# Substitutions in a minibinder against a Citrus beta helix protein

The binder covers a surface of short strands and loops near the N-terminal end of its target, a right-handed beta helix domain-containing protein from Citrus. All structures and outcomes here are computed, with no measured affinity behind them.

Target sequence: MLSLSSLLQSHFRIHGGSLRASDDFSGNGHLIELRSSSSSSLYEYITLKELMLDSNFRGGGIAIINSIRTTVDNCYISHFTTAGISIQDGHETYIRNSFIGQHINIGGDDREKDFSGIGINITGNDNAVTDVVIFSASIGVMVQGQANMLTGL

Starting binder, 92 residues: DSLGNKFSLKINFAEGSAEGFRLEGFEKAAEEFEKIVNFAKKHPKASITLKIEIEGEDATATLKIKGEASEEEKKKAKEAAKAMAREMAREN

Predicted starting complex, target first:
Amino acid sequence: MLSLSSLLQSHFRIHGGSLRASDDFSGNGHLIELRSSSSSSLYEYITLKELMLDSNFRGGGIAIINSIRTTVDNCYISHFTTAGISIQDGHETYIRNSFIGQHINIGGDDREKDFSGIGINITGNDNAVTDVVIFSASIGVMVQGQANMLTGL
Amino acid sequence: DSLGNKFSLKINFAEGSAEGFRLEGFEKAAEEFEKIVNFAKKHPKASITLKIEIEGEDATATLKIKGEASEEEKKKAKEAAKAMAREMAREN
């Protein structure tokens, strides 16, 4: 059965392009942050797709907080210290077709941030991660909550 | 209220990385977003943070620009950010 919500067009979509954190980026933020104070649906069906995000070892890529029906699709997210993608209190949030990890410099010796961070960090219910590649993170995927699905990892 | 349907979007356009960004779904907001992206493309050494906050019917935008650009161009980009926020709030 297709749910009506899965057939609805995104409320808005951000796609294409690349971001690289500056050397003075705070380290406590993400390159793209979506936050709602309520899961009551005013800001649902948001899509972030076809993005290249390089946190330059100064924070995270994408943070999605207290949101419903947000999709991260076909993104390349690298060099995070906190999380490549952080979903906090997510509901029906989907991550798919993406590459998330660190490019390790073999021979780099003060790269203590190599193998750092969490590739995908999820709290919440009914979220899904499908067909992603996670590489060279300290923790690949962390999930807390019920009815979350991980497939094609 | 302190939790009353607040929404925020923050995008950090750092060091010439804005090329190719597009917004769809909010026709008029997308027009204003394109102006901000074009500003970022013209100033690849500038660090630009767009923050949009919507709380109920109130919409605010902050465009923080770190780097060299004329005051006229900065003003136009900041006006586009404000317009973008208003259109996003209107579509809700």

The binder's first strand pairs with the target's backbone along L31 to S37, and its second along R13 to H15. Each mutant is built on and compared with the incumbent, the best design so far, initially this starting binder.

## K10→E/N12→M

By the model, K10→E/N12→M is much less likely to bind. In the first strand, K10 lies against target E33, while N12 touches target F25 and L31 and hydrogen-bonds to the H30 backbone. The mutant has no reliable placement. Glutamate may repel E33, and methionine lacks asparagine's amide, but the effects cannot be separated.

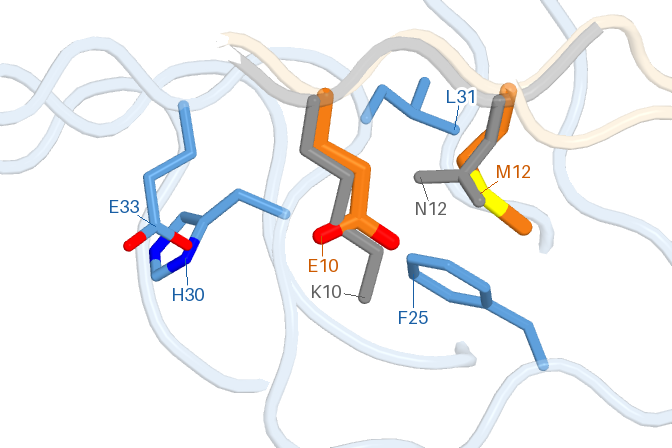
K10→E/N12→M near target F25, H30, L31 and E33, with old side chains gray, new ones orange and target residues blue. Here and below, any dashes link polar atoms that lie close in one sampled model; the text follows the consensus of the predictions, so the two can differ.

## R22→H/L23→F

R22→H/L23→F raises the predicted likelihood of binding and becomes the incumbent. In the second strand, H22 keeps arginine's backbone bond and contact with target H15. L23 touches only target F12, whereas F23 also reaches I14. Two peripheral contacts, with target L42 and H11, disappear. The larger ring plausibly covers the hydrophobic patch better, though neither substitution is isolated.

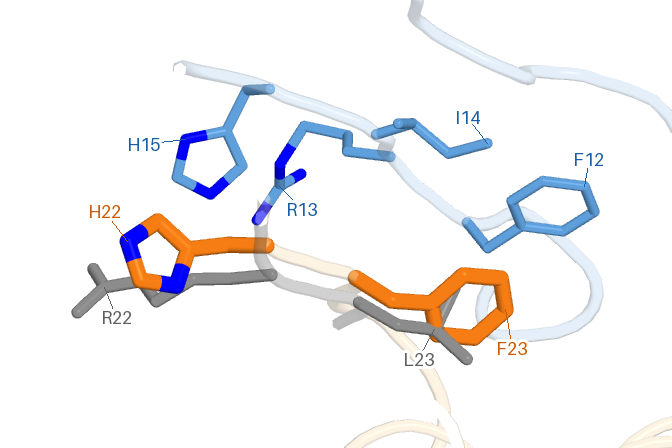
R22→H/L23→F beside target F12, R13, I14 and H15.

## N5→Y/E91→S

With N5→Y/E91→S, the modelled chance of binding is about the same. Loop residue N5 only grazes the target around S37 to L42, while tyrosine rests against S41. Position 91, in the second helix, skims target Q9 either way. Extra contacts elsewhere with target S37, L42 and Y43 bring no evident benefit, and the incumbent stays.

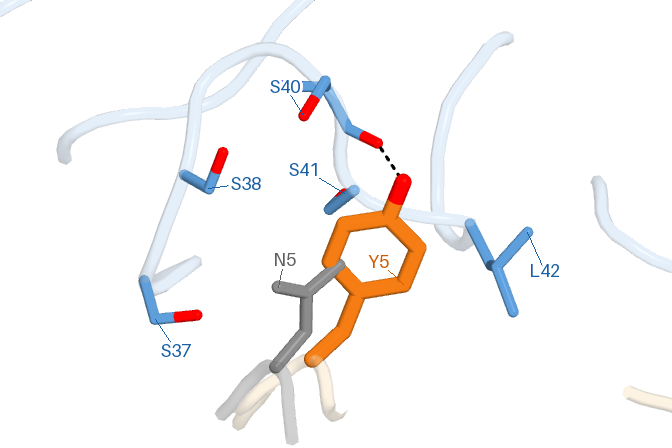
N5→Y near target S37, S38, S40, S41 and L42.

## F26→M

F26→M is more likely to bind, by the model, and is carried forward. In the loop after the second strand, phenylalanine touches target S10 and F12; methionine touches H11, F12 and Y43. A flexible nonpolar chain may fit better between the two aromatic rings. Elsewhere, binder N5 gains a hydrogen bond to target S38, and binder F21 loses contact with target G16 and G17.

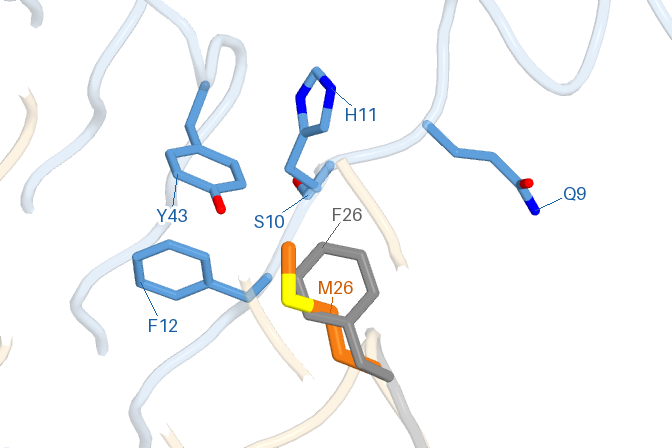
F26→M with target Q9, S10, H11, F12 and Y43.

## F21→M

The model rates F21→M more likely to bind, making it the incumbent. Just before the second strand, F21 lies against target I14, L19 and L51, and methionine retains only I14 and L19. A slimmer hydrophobic chain might sit more easily here, but the contacts alone do not explain the gain.

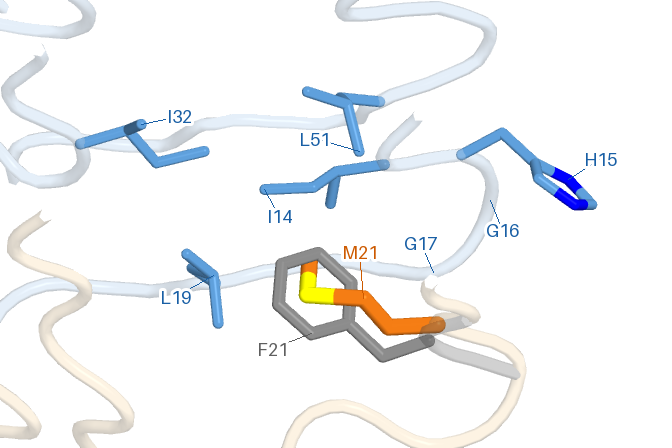
F21→M among target I14, L19, I32 and L51.

## D1→A

D1→A leaves predicted binding essentially unchanged and is not kept. The N-terminal aspartate only brushes target S40, and alanine makes no lasting contact. Elsewhere, binder E15 is no longer close to the like-charged target D23, and binder G20 loses its backbone bond to target G17.

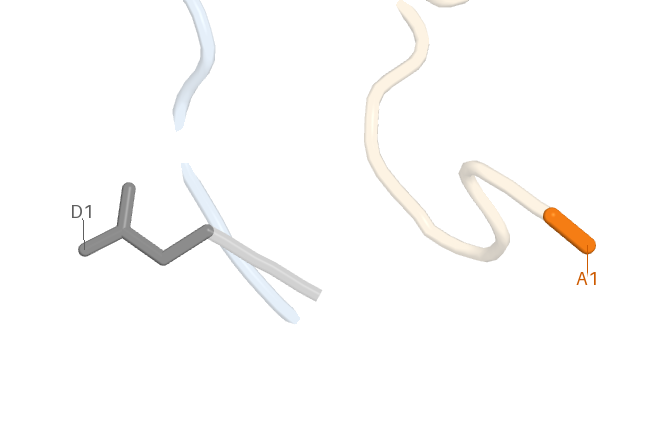
D1→A, with the old binder laid onto the new pose and no target residue close enough to draw.

## D1→K/E19→D

D1→K/E19→D is no more or less likely to bind, by the model. Lysine gives up the faint contact with target S40, and loop position 19 skims target G17 and S18 with either acid. Both positions seem too peripheral for these changes to matter, and the incumbent stands.

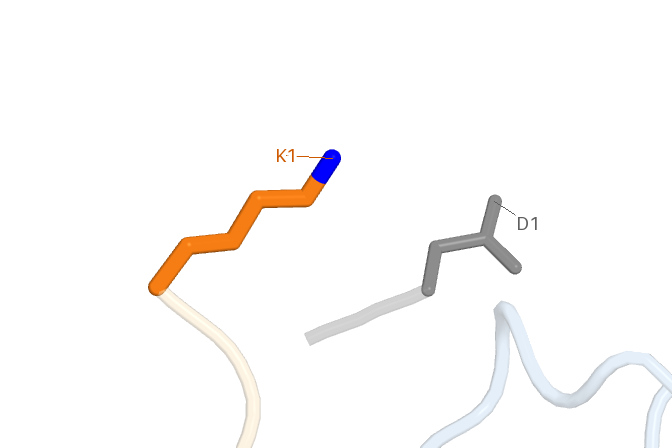
D1→K, with the old binder laid onto the new pose and no target residue within drawing range.

## D1→Q

Predicted binding holds level with D1→Q, which is set aside. Glutamine likewise loses the brush with target S40 and finds no stable partner, suggesting that charge at this terminus matters little.

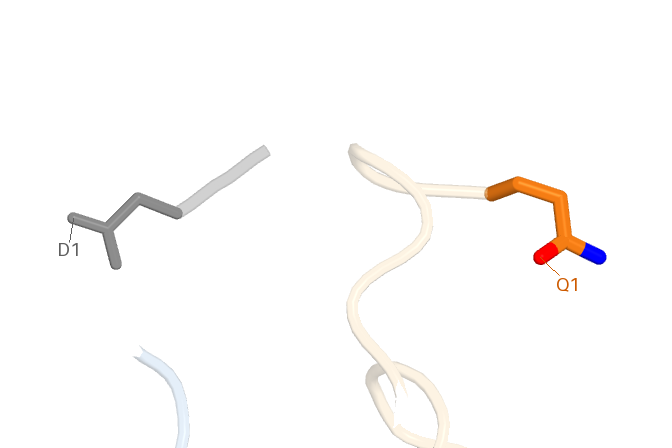
D1→Q, with the old binder laid onto the new pose and no target residue near enough to show.

## E91→D

E91→D makes no appreciable difference to the modelled chance of binding. In this incumbent, E91 has no persistent target contact, and the shorter acid merely grazes target Q9. Glutamate stays.

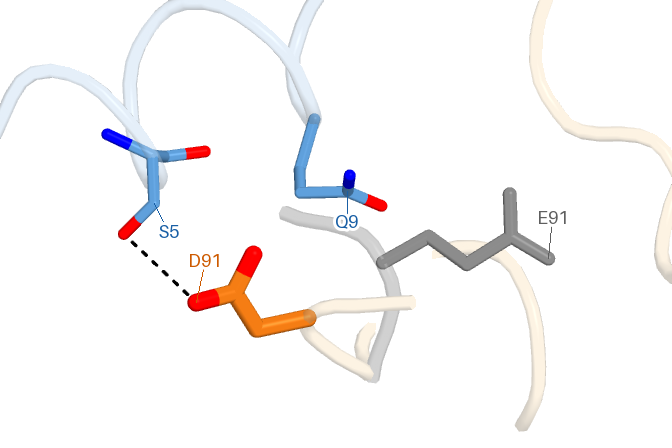
E91→D near target S5 and Q9.

## K10→L

By the model, K10→L is about as likely to bind as the incumbent, and is not adopted. Leucine preserves both the backbone bond and the contact with target E33, so a positive charge appears unnecessary. The K10→E/N12→M setback therefore probably reflects the added negative charge, the loss of N12, or both.

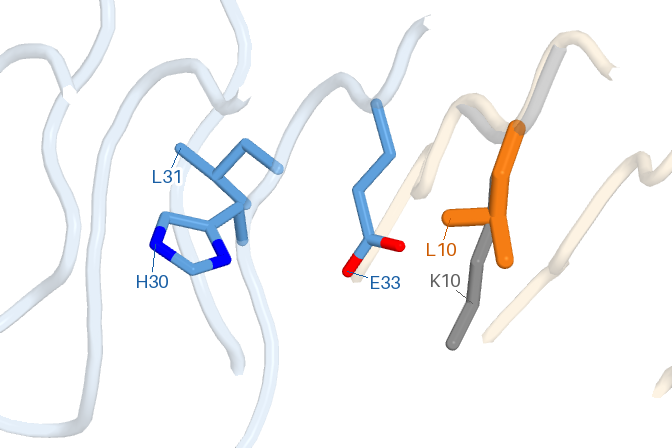
K10→L beside target H30, L31 and E33.

## L9→M/F23→D

L9→M/F23→D sharply lowers the predicted likelihood of binding and is dropped. In the incumbent, first-strand L9 contacts target I14 and L34, while F23 covers target F12 and I14. The model cannot place the mutant with confidence. Burying aspartate against nonpolar residues is a likely cost, although M9 may contribute.

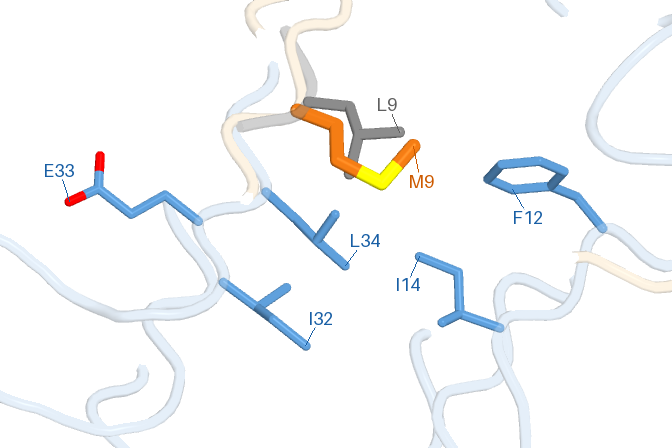
L9→M with target F12, I14, I32, E33 and L34.

## G20→Q

The model finds G20→Q far less likely to bind, so glycine stays. In this loop, G20 forms a backbone bond with target G17, whereas glutamine only skims G16 and G17. Binder F7 and M26 lose contact with target Y43, and binder E24 no longer rests against target H15, though binder K10 gains a salt bridge to target E33.

The G17 bond also vanishes with D1→A at no predicted cost, so its loss alone is a weak explanation. The loop may need glycine's small size or backbone freedom.

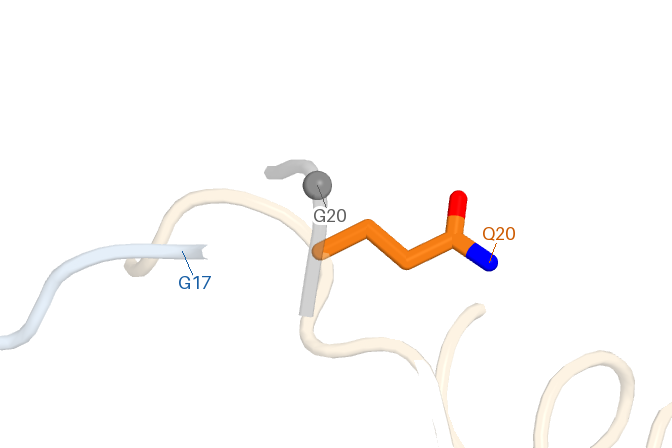
G20→Q beside target G17.

## F23→K

Binding becomes much less likely in the model with F23→K, which is discarded. The ring covering target F12 and I14 is gone, and no dependable pose emerges. This single substitution, alongside the earlier mutant carrying D23, suggests that the patch tolerates neither charge.

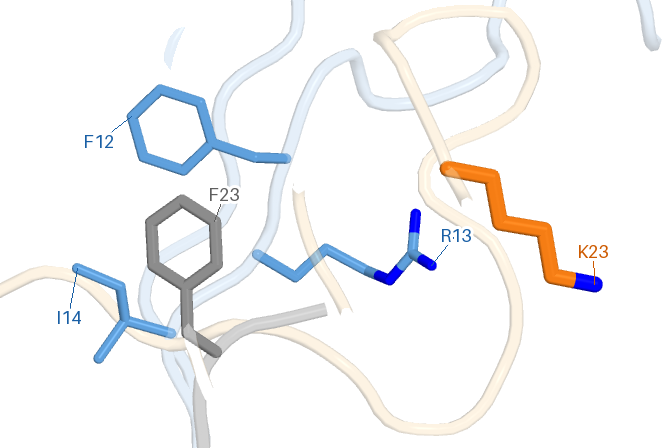
F23→K, laid onto the earlier design's pose, with target F12, R13 and I14.

## E24→G

E24→G scarcely shifts the predicted chance of binding and is not retained. Second-strand E24 lies against target R13 and H15, forming a salt bridge with the former and a hydrogen bond with the latter. Glycine keeps only the backbone bond to R13. These side-chain interactions look dispensable, perhaps because water competes for them.

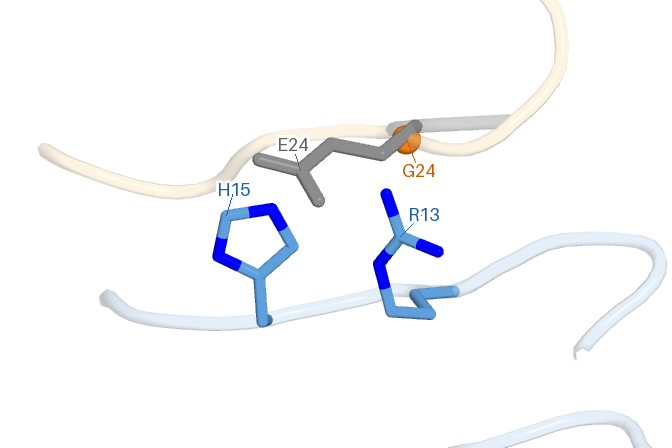
E24→G opposite target R13 and H15.

## L9→Q/E19→D

L9→Q/E19→D is less likely to bind, by the model, and the incumbent remains. Q9 keeps leucine's contact with target L34 but loses I14, and binder F7 loses L34. D19 skims target G17 and S18, as glutamate does. Since E19→D appears earlier in a neutral mutant, the polar amide at hydrophobic position 9 is the likelier cause.

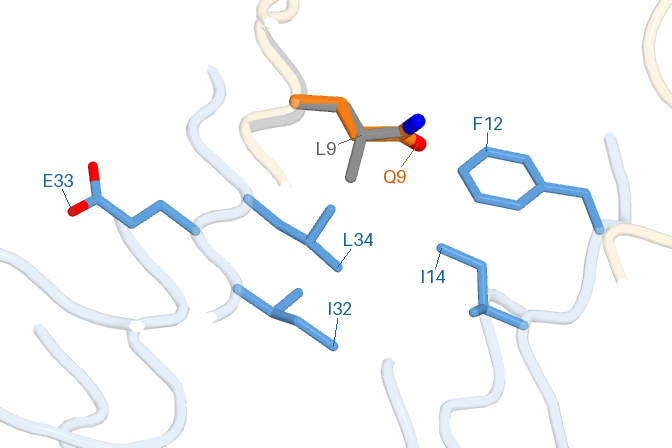
L9→Q among target F12, I14, I32, E33 and L34.

## I11→M/E15→D

For I11→M/E15→D, the modelled likelihood of binding falls steeply, and the mutant is dropped. First-strand I11 only grazes target I14, L19 and L31. Loop residue E15 forms a salt bridge with target R20, touches S22 and sits near the like-charged D23. The mutant's placement is uncertain. Aspartate may fall short of R20, or methionine may unsettle the strand, but neither is tested alone.

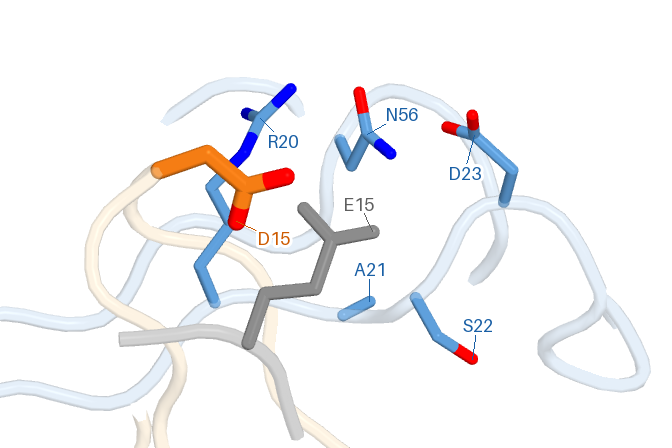
E15→D, laid onto the earlier design's pose, near target R20, A21, S22 and D23.

## The resulting design

The best design carries F21→M/R22→H/L23→F/F26→M. By the model, it is far more likely to bind than the starting binder, and its interface is confidently predicted.

Final sequence: DSLGNKFSLKINFAEGSAEGMHFEGMEKAAEEFEKIVNFAKKHPKASITLKIEIEGEDATATLKIKGEASEEEKKKAKEAAKAMAREMAREN

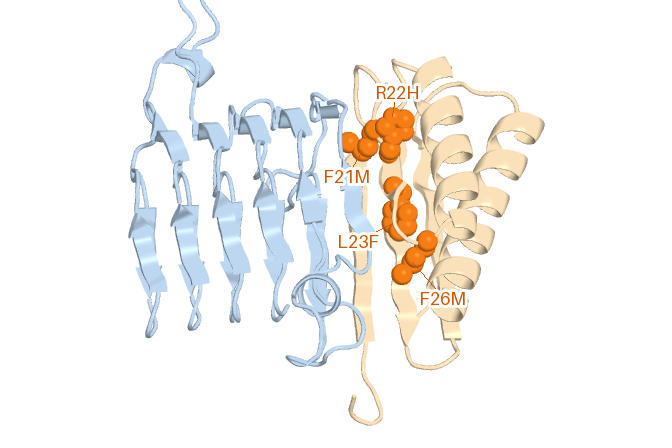
The final complex, with the target pale blue, the binder pale orange and side chains that differ from the start as orange spheres.

## What this target wants

The predictions favor two paired strands with nonpolar side chains between them. Binder K6, S8, K10 and N12 bond to the backbone of target S37, R35, E33 and L31, while binder H22 and E24 pair with target H15 and R13. Binder F7, L9, M21, F23 and M26 together cover target F12, I14, L19, L34, Y43 and I46.

On the binder, the model prefers flexible methionine to phenylalanine at 21 and 26, phenylalanine at 23 in combination with H22, leucine at 9 and glycine at 20. It disfavors charge at 23, glutamine at 20 and probably a polar side chain at 9. Keeping I11, N12 and E15 and avoiding an acid at 10 is prudent, though that evidence comes only from paired substitutions. The changes tried at 1, 5, 19 and 91, along with K10→L and E24→G, make little predicted difference.